Notebook: a minibinder against a Clostridia N-acetyl transferase, one swap at a time

A single tryptophan marks this site on the target, sitting in a loop with a glutamate two positions before it and an aspartate two positions after. A helix nearby adds more acids, and the strands beyond carry phenylalanines, lysines and arginines. The target is the pseudaminic acid biosynthesis N-acetyl transferase from Clostridia, and the sequence shown may be one domain of it. The binder is a 69-residue minibinder built from strands and a helix. Everything here is computed, not measured: poses and outcomes alike are a model's predictions, read from how it rates the interface.

Target sequence: MFDIELLIDDIRLSSVEKEDVQIIKDWMQEEMNSKNSELWTDISELDDRFLEYYMSENEFFLKVIKNNKLVGILKGRVEFKKPNDVFIGCFILDCNLRGEGLGSRILLETIKYFEKNFGIYNFYTSIIDGSKEAIKFWTKNSFVLHRISRNFFNIKGKERDMLIFKRLEKSQC

Starting binder, the first baseline: SIPDSYELLEEKTYKLKNGETAVLEIYYDKEDKEYHLRVVLEDVKDEEKALRRAKEIAQPFLKIWEEKR

The two are predicted to dock like this:
Amino acid sequence: MFDIELLIDDIRLSSVEKEDVQIIKDWMQEEMNSKNSELWTDISELDDRFLEYYMSENEFFLKVIKNNKLVGILKGRVEFKKPNDVFIGCFILDCNLRGEGLGSRILLETIKYFEKNFGIYNFYTSIIDGSKEAIKFWTKNSFVLHRISRNFFNIKGKERDMLIFKRLEKSQC
Amino acid sequence: SIPDSYELLEEKTYKLKNGETAVLEIYYDKEDKEYHLRVVLEDVKDEEKALRRAKEIAQPFLKIWEEKR
């Protein structure tokens, strides 16, 4: 696991531990009942996803805690190759907290954390084509379309592209 | 349909606990000289869950695919 701990005012991001898995499963079930777009994985698969993350030096899996309550998750990979990159695979925030800029604040402070502590300035995410809300969120945060894998997803003959977005480099000073 | 210029390089099958199947495919397009990642989803009962799993399956290969550009 790639271990991270970050405090953003009253919000704590920290690495998911084994004891958190059931709490996350329960939270994901509640999110699915209200709005399930952009959920990162099937709840029945979460134990396997935790083991993969825990055994991988490059994966981070963060719980987002506000007022001692789980309100989101942030998962991705760090690649220490030339250049060093972060690929954000999943960012889910409690639907009741959306629309107040909290998601952007968490994302930007996480980016600053990687820049400051590891000297990483290349940030990517992937979006399934047709997710207008996801495109809007990432574009608002200075991610721009970088590459398209056409016909990436094939579901009984229905094909959908995968969009790779890359964050525009900002002024360092 | 897969274009004739595409050459299959790698194929991995993933069985999901809900009975759905995902097949990761890596192609090389000989005409454009570009790598392609594709996930084929079979026996899908919940499209949105299957798409999320497919995105997760592809995640480790995104860096390699980006480097081949």

The model does not settle on a trustworthy pose for this start, so what its side chains touch is unknown.

The first step makes two swaps on the binder's helix, arginine 52 to tyrosine and alanine 58 to glutamate. The old contacts are unresolved. My read on the pair: probably a loss in predicted affinity, so the baseline stays. The new pose is no clearer. Position 52 gives up a positive charge and position 58 gains a negative one, which may suit a site with several acids poorly, but the pair can't be split.

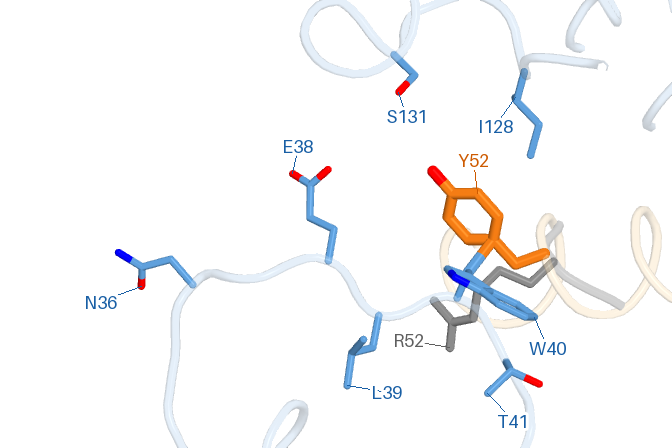
Close-up of arginine 52 to tyrosine, old side chain gray, new one orange and target residues blue, including Glu38, Trp40 and Thr41. Dashes in these pictures mark polar contacts in a single prediction; the text goes by what most predictions agree on, which may be fewer bonds.

The next step is arginine 38 to methionine, alone, on the binder's third strand. Again the old contacts are unresolved. Should this swap be made, predicted recognition of the target will deteriorate, and the baseline stays. No contacts emerge to explain it. The lost positive charge is a likely cost, though which target residue would miss it isn't shown.

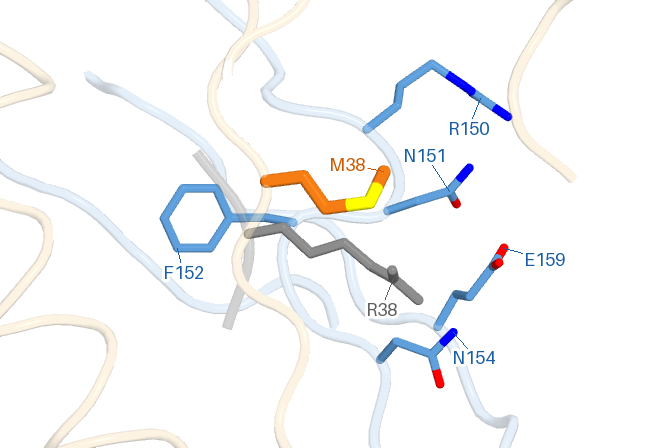
Close-up of arginine 38 to methionine, with target residues Asn151, Phe152, Asn154 and Glu159.

Now glutamine 59 to histidine, on the helix, with nothing known of what the glutamine touches. The swap makes predicted binding no different, and the baseline stays. His59 does come to rest against the target's Phe87, a reasonable meeting of two aromatic rings, but it brings no predicted gain.

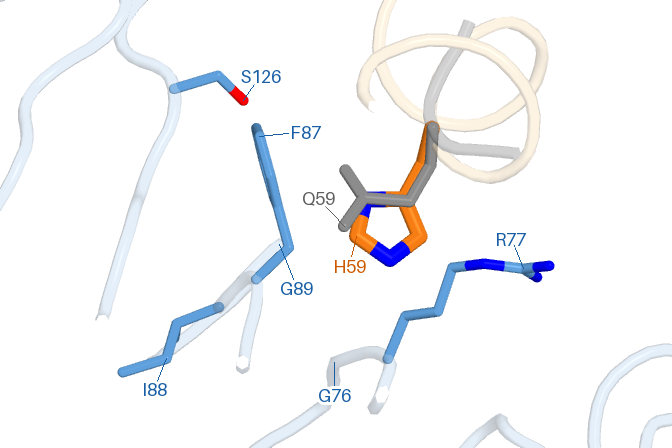
Close-up of glutamine 59 to histidine, with target residues Arg77, Phe87, Gly89 and Ser126.

This step returns to position 52 and adds another helix residue: glutamate 47 to methionine and arginine 52 to asparagine, old contacts unresolved. The two swaps, applied to this binder, yield a looser predicted binder of the target. The baseline stays. Each swap removes a charge, and the target offers both acids and bases to meet one, so either loss could matter.

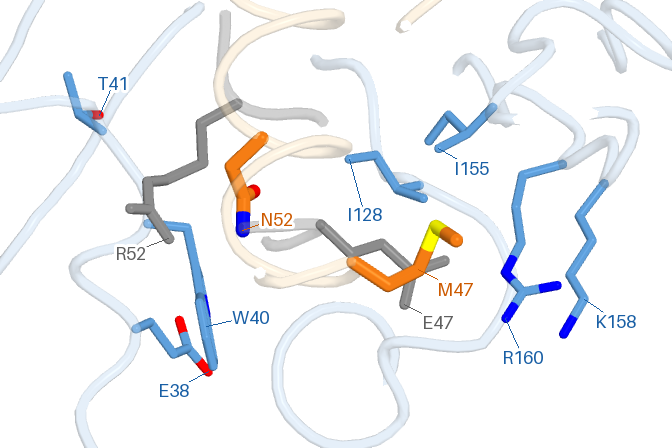
Close-up of arginine 52 to asparagine and glutamate 47 to methionine, with target residues Glu38, Trp40, Ile155, Lys158 and Arg160.

Next is valine 39 to isoleucine, alone, on the third strand, with the valine's contacts unresolved. The sequence containing it is predicted to bind the target with unchanged tightness, and the baseline stays. No new contacts are resolved. The two side chains are both greasy and close in size, which probably explains the small effect.

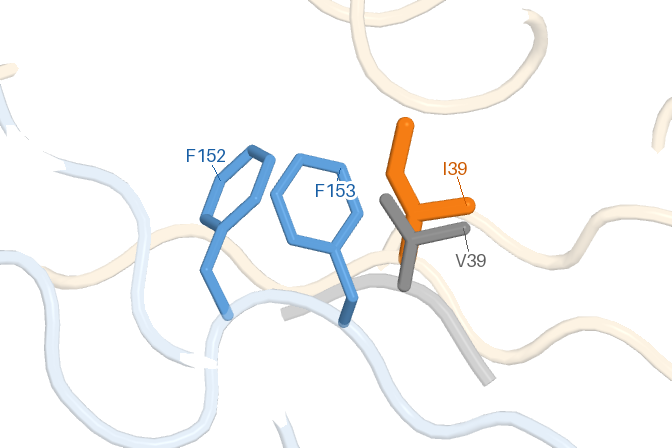
Close-up of valine 39 to isoleucine, with target residues Phe152 and Phe153.

Two swaps follow, leucine 37 to aspartate on the third strand and glutamate 47 to tyrosine on the helix, from contacts still unknown. Assessed together, the binder underperforms the baseline in the prediction, so nothing carries forward. The pose stays unclear. One swap puts a charge where a greasy side chain was, and the other removes a negative charge; either may be at fault.

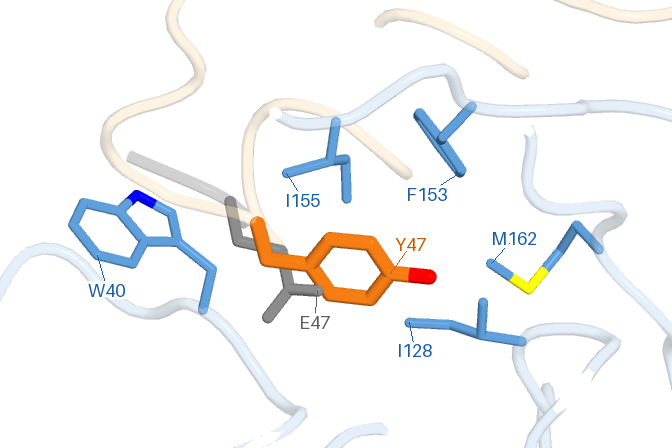
Close-up of glutamate 47 to tyrosine, the old binder laid onto the new pose, with target residues Trp40, Phe153 and Ile155.

Position 38 comes up again, as arginine 38 to glutamine, along with proline 60 to glutamate on the helix. Neither old residue has resolved contacts. My read on these two: probably a loss in predicted affinity, and the baseline stays. Position 38 loses its positive charge here as it does with methionine, which fits the same inference, but Glu60 may share the blame.

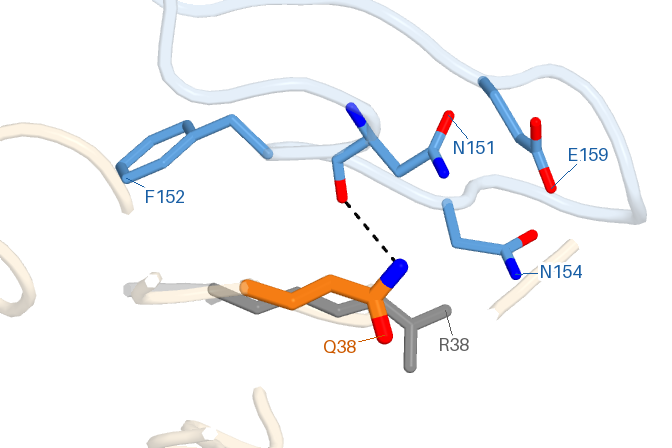
Close-up of arginine 38 to glutamine, with target residues Asn151, Phe152, Asn154 and Glu159.

This step changes three helix residues: glutamate 47 to methionine, leucine 51 to histidine and glutamate 66 to arginine. Their old contacts are unresolved. Should all three be made, predicted recognition will deteriorate. The baseline stays. Two negative charges go and a greasy residue turns polar, any of which could hurt; the contacts don't say which.

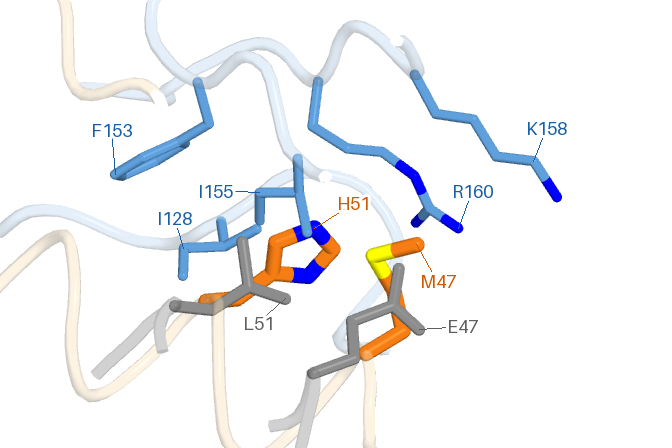
Close-up of leucine 51 to histidine and glutamate 47 to methionine, with target residues Ile128, Phe153, Ile155 and Arg160.

Another trio: lysine 17 to proline in a loop, valine 39 to alanine on the third strand and tryptophan 65 to tyrosine on the helix, all from unresolved contacts. Together they make predicted binding no different, and the baseline stays. Pro17 now lies against the target's Glu45. Ala39 pairs backbone to backbone with the target's Phe152 and Asn154 and touches Phe152, while Tyr65 finds no lasting partner. Backbone pairing depends little on side-chain size, which may be why the smaller residue at 39 is tolerated.

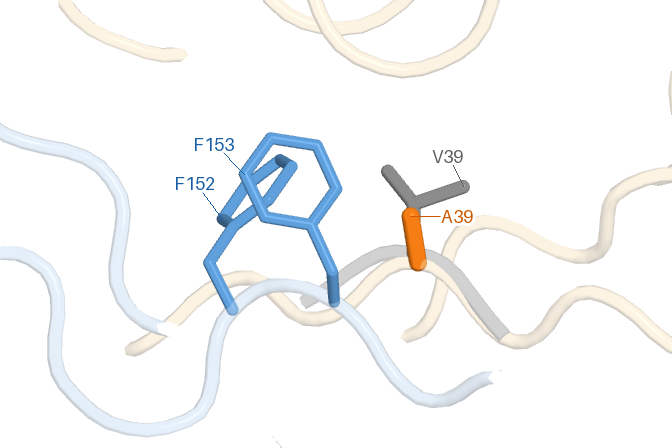
Close-up of valine 39 to alanine, with target residues Phe152 and Phe153.

Back on the helix, arginine 53 to glutamate and lysine 55 to alanine, old contacts unknown. The pair, applied to this binder, yields a looser predicted binder. The baseline stays. Both swaps remove positive charge and one adds a negative, a likely poor match for the target's nearby acids, though no contacts confirm it.

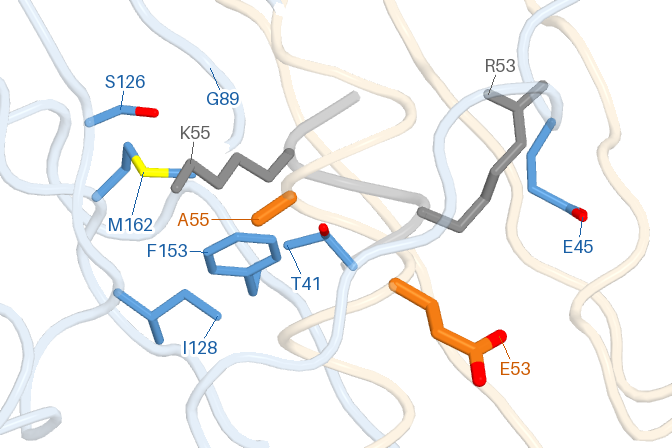
Close-up of lysine 55 to alanine and arginine 53 to glutamate, with target residues Thr41, Glu45, Ser126 and Phe153.

Here the swaps are proline 3 to isoleucine, in a loop near the start of the binder, and glutamate 56 to aspartate, on the helix. Both old residues have unresolved contacts. The sequence containing them is predicted to bind the target far more tightly, and it becomes the baseline. Asp56 sits against the target's Arg49, a sensible pairing of opposite charges, while Ile3 holds no lasting contact. The contacts don't explain so large a change, and neither swap earns the credit alone.

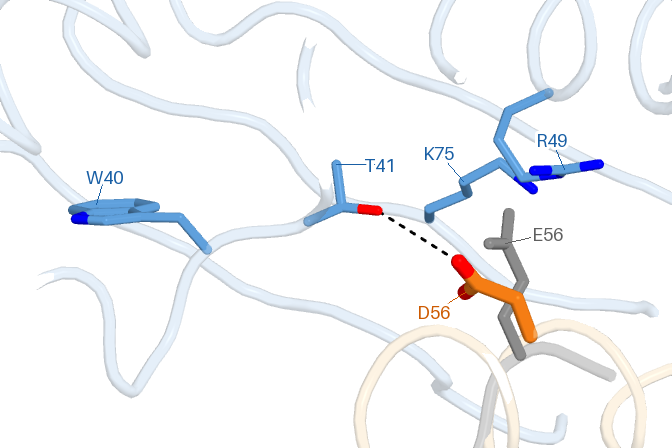
Close-up of glutamate 56 to aspartate, with target residues Trp40, Thr41, Arg49 and Lys75.

On the new baseline comes lysine 63 to histidine, alone, on the helix. Lys63 touches the target's Glu79, Lys81, Asp85 and Phe87, hydrogen-bonds to the backbone of Pro83 and forms a salt bridge with Asp85. Assessed, the binder falls far below the baseline in the prediction, so the lysine stays. His63 keeps only Glu79. Elsewhere Glu66 gains Tyr124, but Gln59 loses Arg77, and hydrogen bonds from Lys68's backbone to Arg147 and from Arg69 to His146 are lost. The missing salt bridge is probably a large part of the cost.

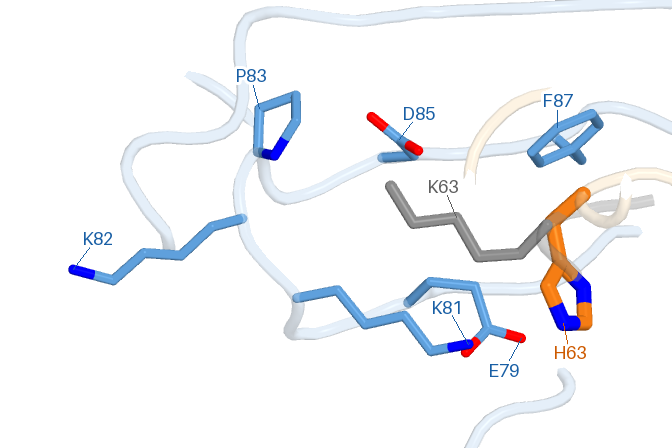
Close-up of lysine 63 to histidine, with target residues Glu79, Lys81, Pro83, Asp85 and Phe87.

The next single swap is isoleucine 57 to arginine, on the helix. Ile57 has no lasting contact with the target. My read: probably a large loss in predicted affinity, and the baseline stays. With Arg57 the pose itself becomes unreliable. Lost contacts can't explain this; a bulky charge may simply not suit a spot that held a greasy side chain.

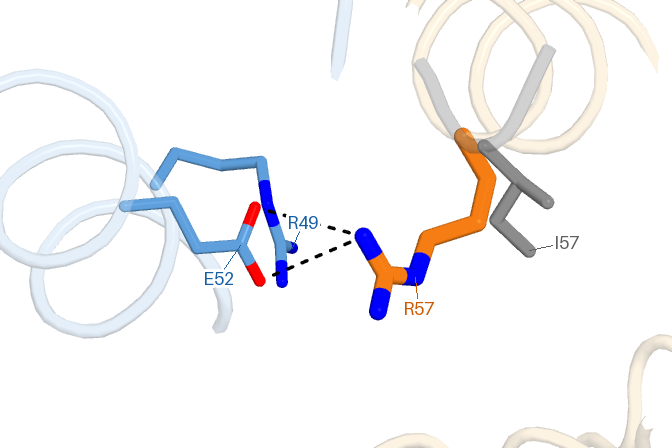
Close-up of isoleucine 57 to arginine, with target residues Arg49 and Glu52.

Three swaps come together: histidine 36 to glutamate on the third strand, and glutamate 47 to aspartate and tryptophan 65 to leucine on the helix. His36 lies against the target's Arg150 and hydrogen-bonds to its backbone. Glu47 touches Ile155 and forms a salt bridge with Arg160. Trp65 covers Arg147, Ile148, Ser149 and Ile164, and its backbone hydrogen-bonds to Arg147. Should all three be made, predicted recognition will improve by a large margin; they become the baseline. Glu36 now forms a salt bridge with Arg147, Asp47 keeps Ile155 and pairs with Lys156, and Leu65 keeps its backbone bond while touching only Arg147 and Ile164. The new charge pairing at 36 is a plausible help, but the trio can't be separated.

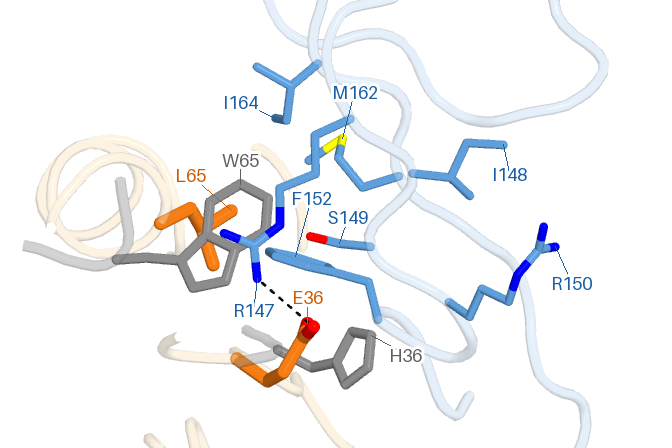
Close-up of tryptophan 65 to leucine and histidine 36 to glutamate, with target residues Arg147, Ser149, Arg150 and Ile164.

Next, leucine 16 to phenylalanine on the first strand and glutamate 66 to isoleucine on the helix. Leu16 rests against the target's Glu45; Glu66 touches Tyr124 and hydrogen-bonds to His146. The two swaps make predicted binding no different, and the baseline stays. Phe16 still meets Glu45. Ile66 gives up His146 but touches Phe87 as well as Tyr124, so greasy contact may offset the lost hydrogen bond.

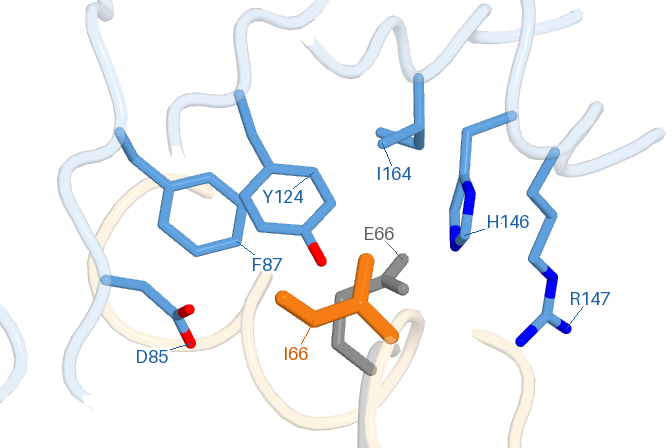
Close-up of glutamate 66 to isoleucine, with target residues Phe87, Tyr124, His146 and Ile164.

This step takes valine 44 to threonine in a loop, with aspartate 56 to tryptophan and glutamate 66 to glutamine on the helix. Val44 touches the target's Lys156, Asp56 lies against Arg49, and Glu66 meets Tyr124 and hydrogen-bonds to His146. The trio, applied to this binder, yields a far looser predicted binder, and the baseline stays. Thr44 keeps Lys156 and adds a backbone hydrogen bond to it. Trp56 spreads over Arg49, Lys75 and Cys90, and Gln66 keeps only Tyr124. Losing a negative charge beside Arg49 and Lys75 is a likely cost, though not an isolated one.

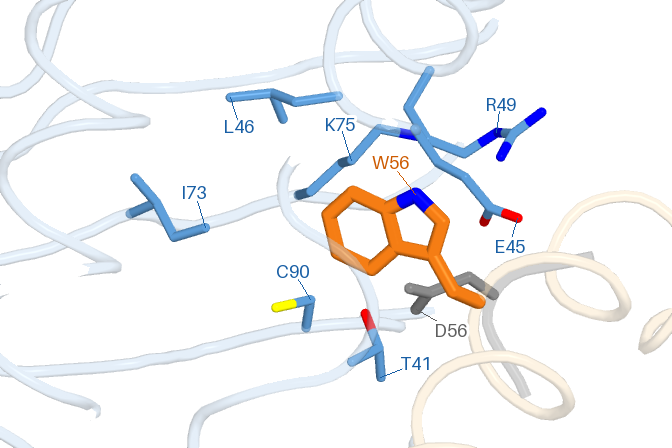
Close-up of aspartate 56 to tryptophan, with target residues Arg49, Lys75 and Cys90.

Lysine 63 to histidine returns, alone, on the current baseline. Here Lys63 touches only the target's Glu79 and Phe87, with no salt bridge. The sequence containing the swap is predicted to bind the target more tightly, and it becomes the baseline. His63 keeps both neighbors and adds contact and a hydrogen bond with Arg77; Asp56 also gains a salt bridge with Lys75. This time the lysine has no salt bridge to lose, which probably explains why the same swap fares differently.

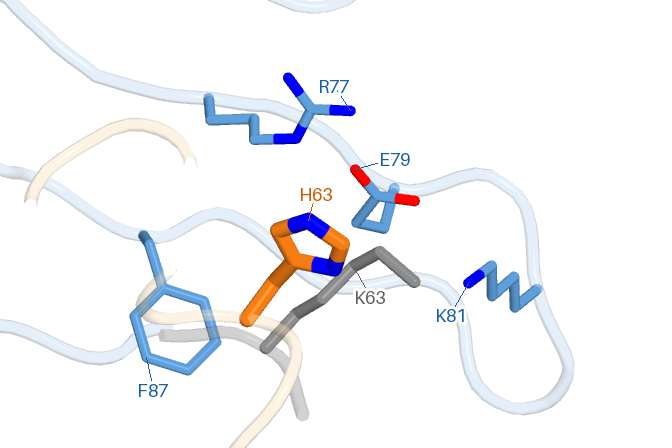
Close-up of lysine 63 to histidine on the later baseline, with target residues Arg77, Glu79, Lys81 and Phe87.

That last baseline is the best design overall, predicted far better than the start. It carries isoleucine 3, glutamate 36, aspartate 47, aspartate 56, histidine 63 and leucine 65.

Final binder: SIIDSYELLEEKTYKLKNGETAVLEIYYDKEDKEYELRVVLEDVKDDEKALRRAKDIAQPFLHILEEKR

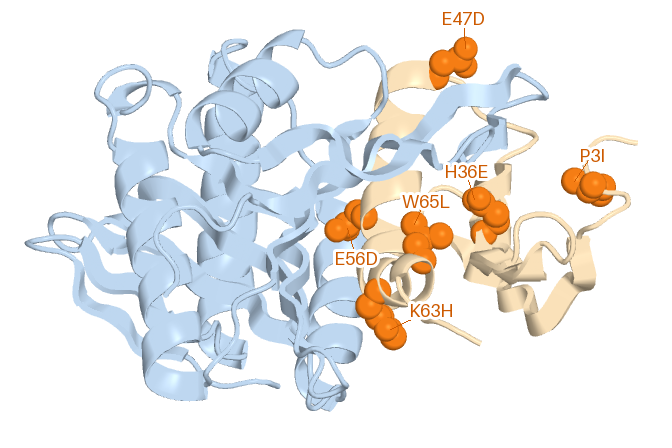
The whole final complex, target pale blue and binder pale orange, with the side chains that differ from the start as orange spheres.

What the predictions favor is a strand and a helix that match the target's charges around a greasy middle. On the binder's third strand, Val39 and Leu41 pair through their backbones with the target's Phe152, Asn154 and Lys156. Position 39 accepts isoleucine, and alanine within a neutral trio. Glu34 and Glu36 answer Arg147. Arg38 is best kept: methionine alone costs predicted affinity, even though the final pose gives the arginine no listed contact.

On the helix, an acid suits position 47, facing Lys156 and Lys158, and Glu48 pairs with Arg160. Arg52 and Arg53 meet Glu38 and Asp42, and Lys55 reaches the backbones of Gly89 and Ser126. Asp56 belongs near Arg49 and Lys75. Leu51 and Leu62 supply greasy contact with the target's phenylalanines. Swaps that broke this pattern at 47, 51, 52, 53, 55 and 56 all fell in losing sets, so the blame at each stays shared.

Position 63 depends on its setting: keep lysine where it holds Asp85, and use histidine where it can reach Arg77. Leucine works at 65, and 66 seems to tolerate a greasy residue. Above all, avoid arginine at 57, and avoid trading a charge that already has a partner for a side chain that leaves that partner unmet.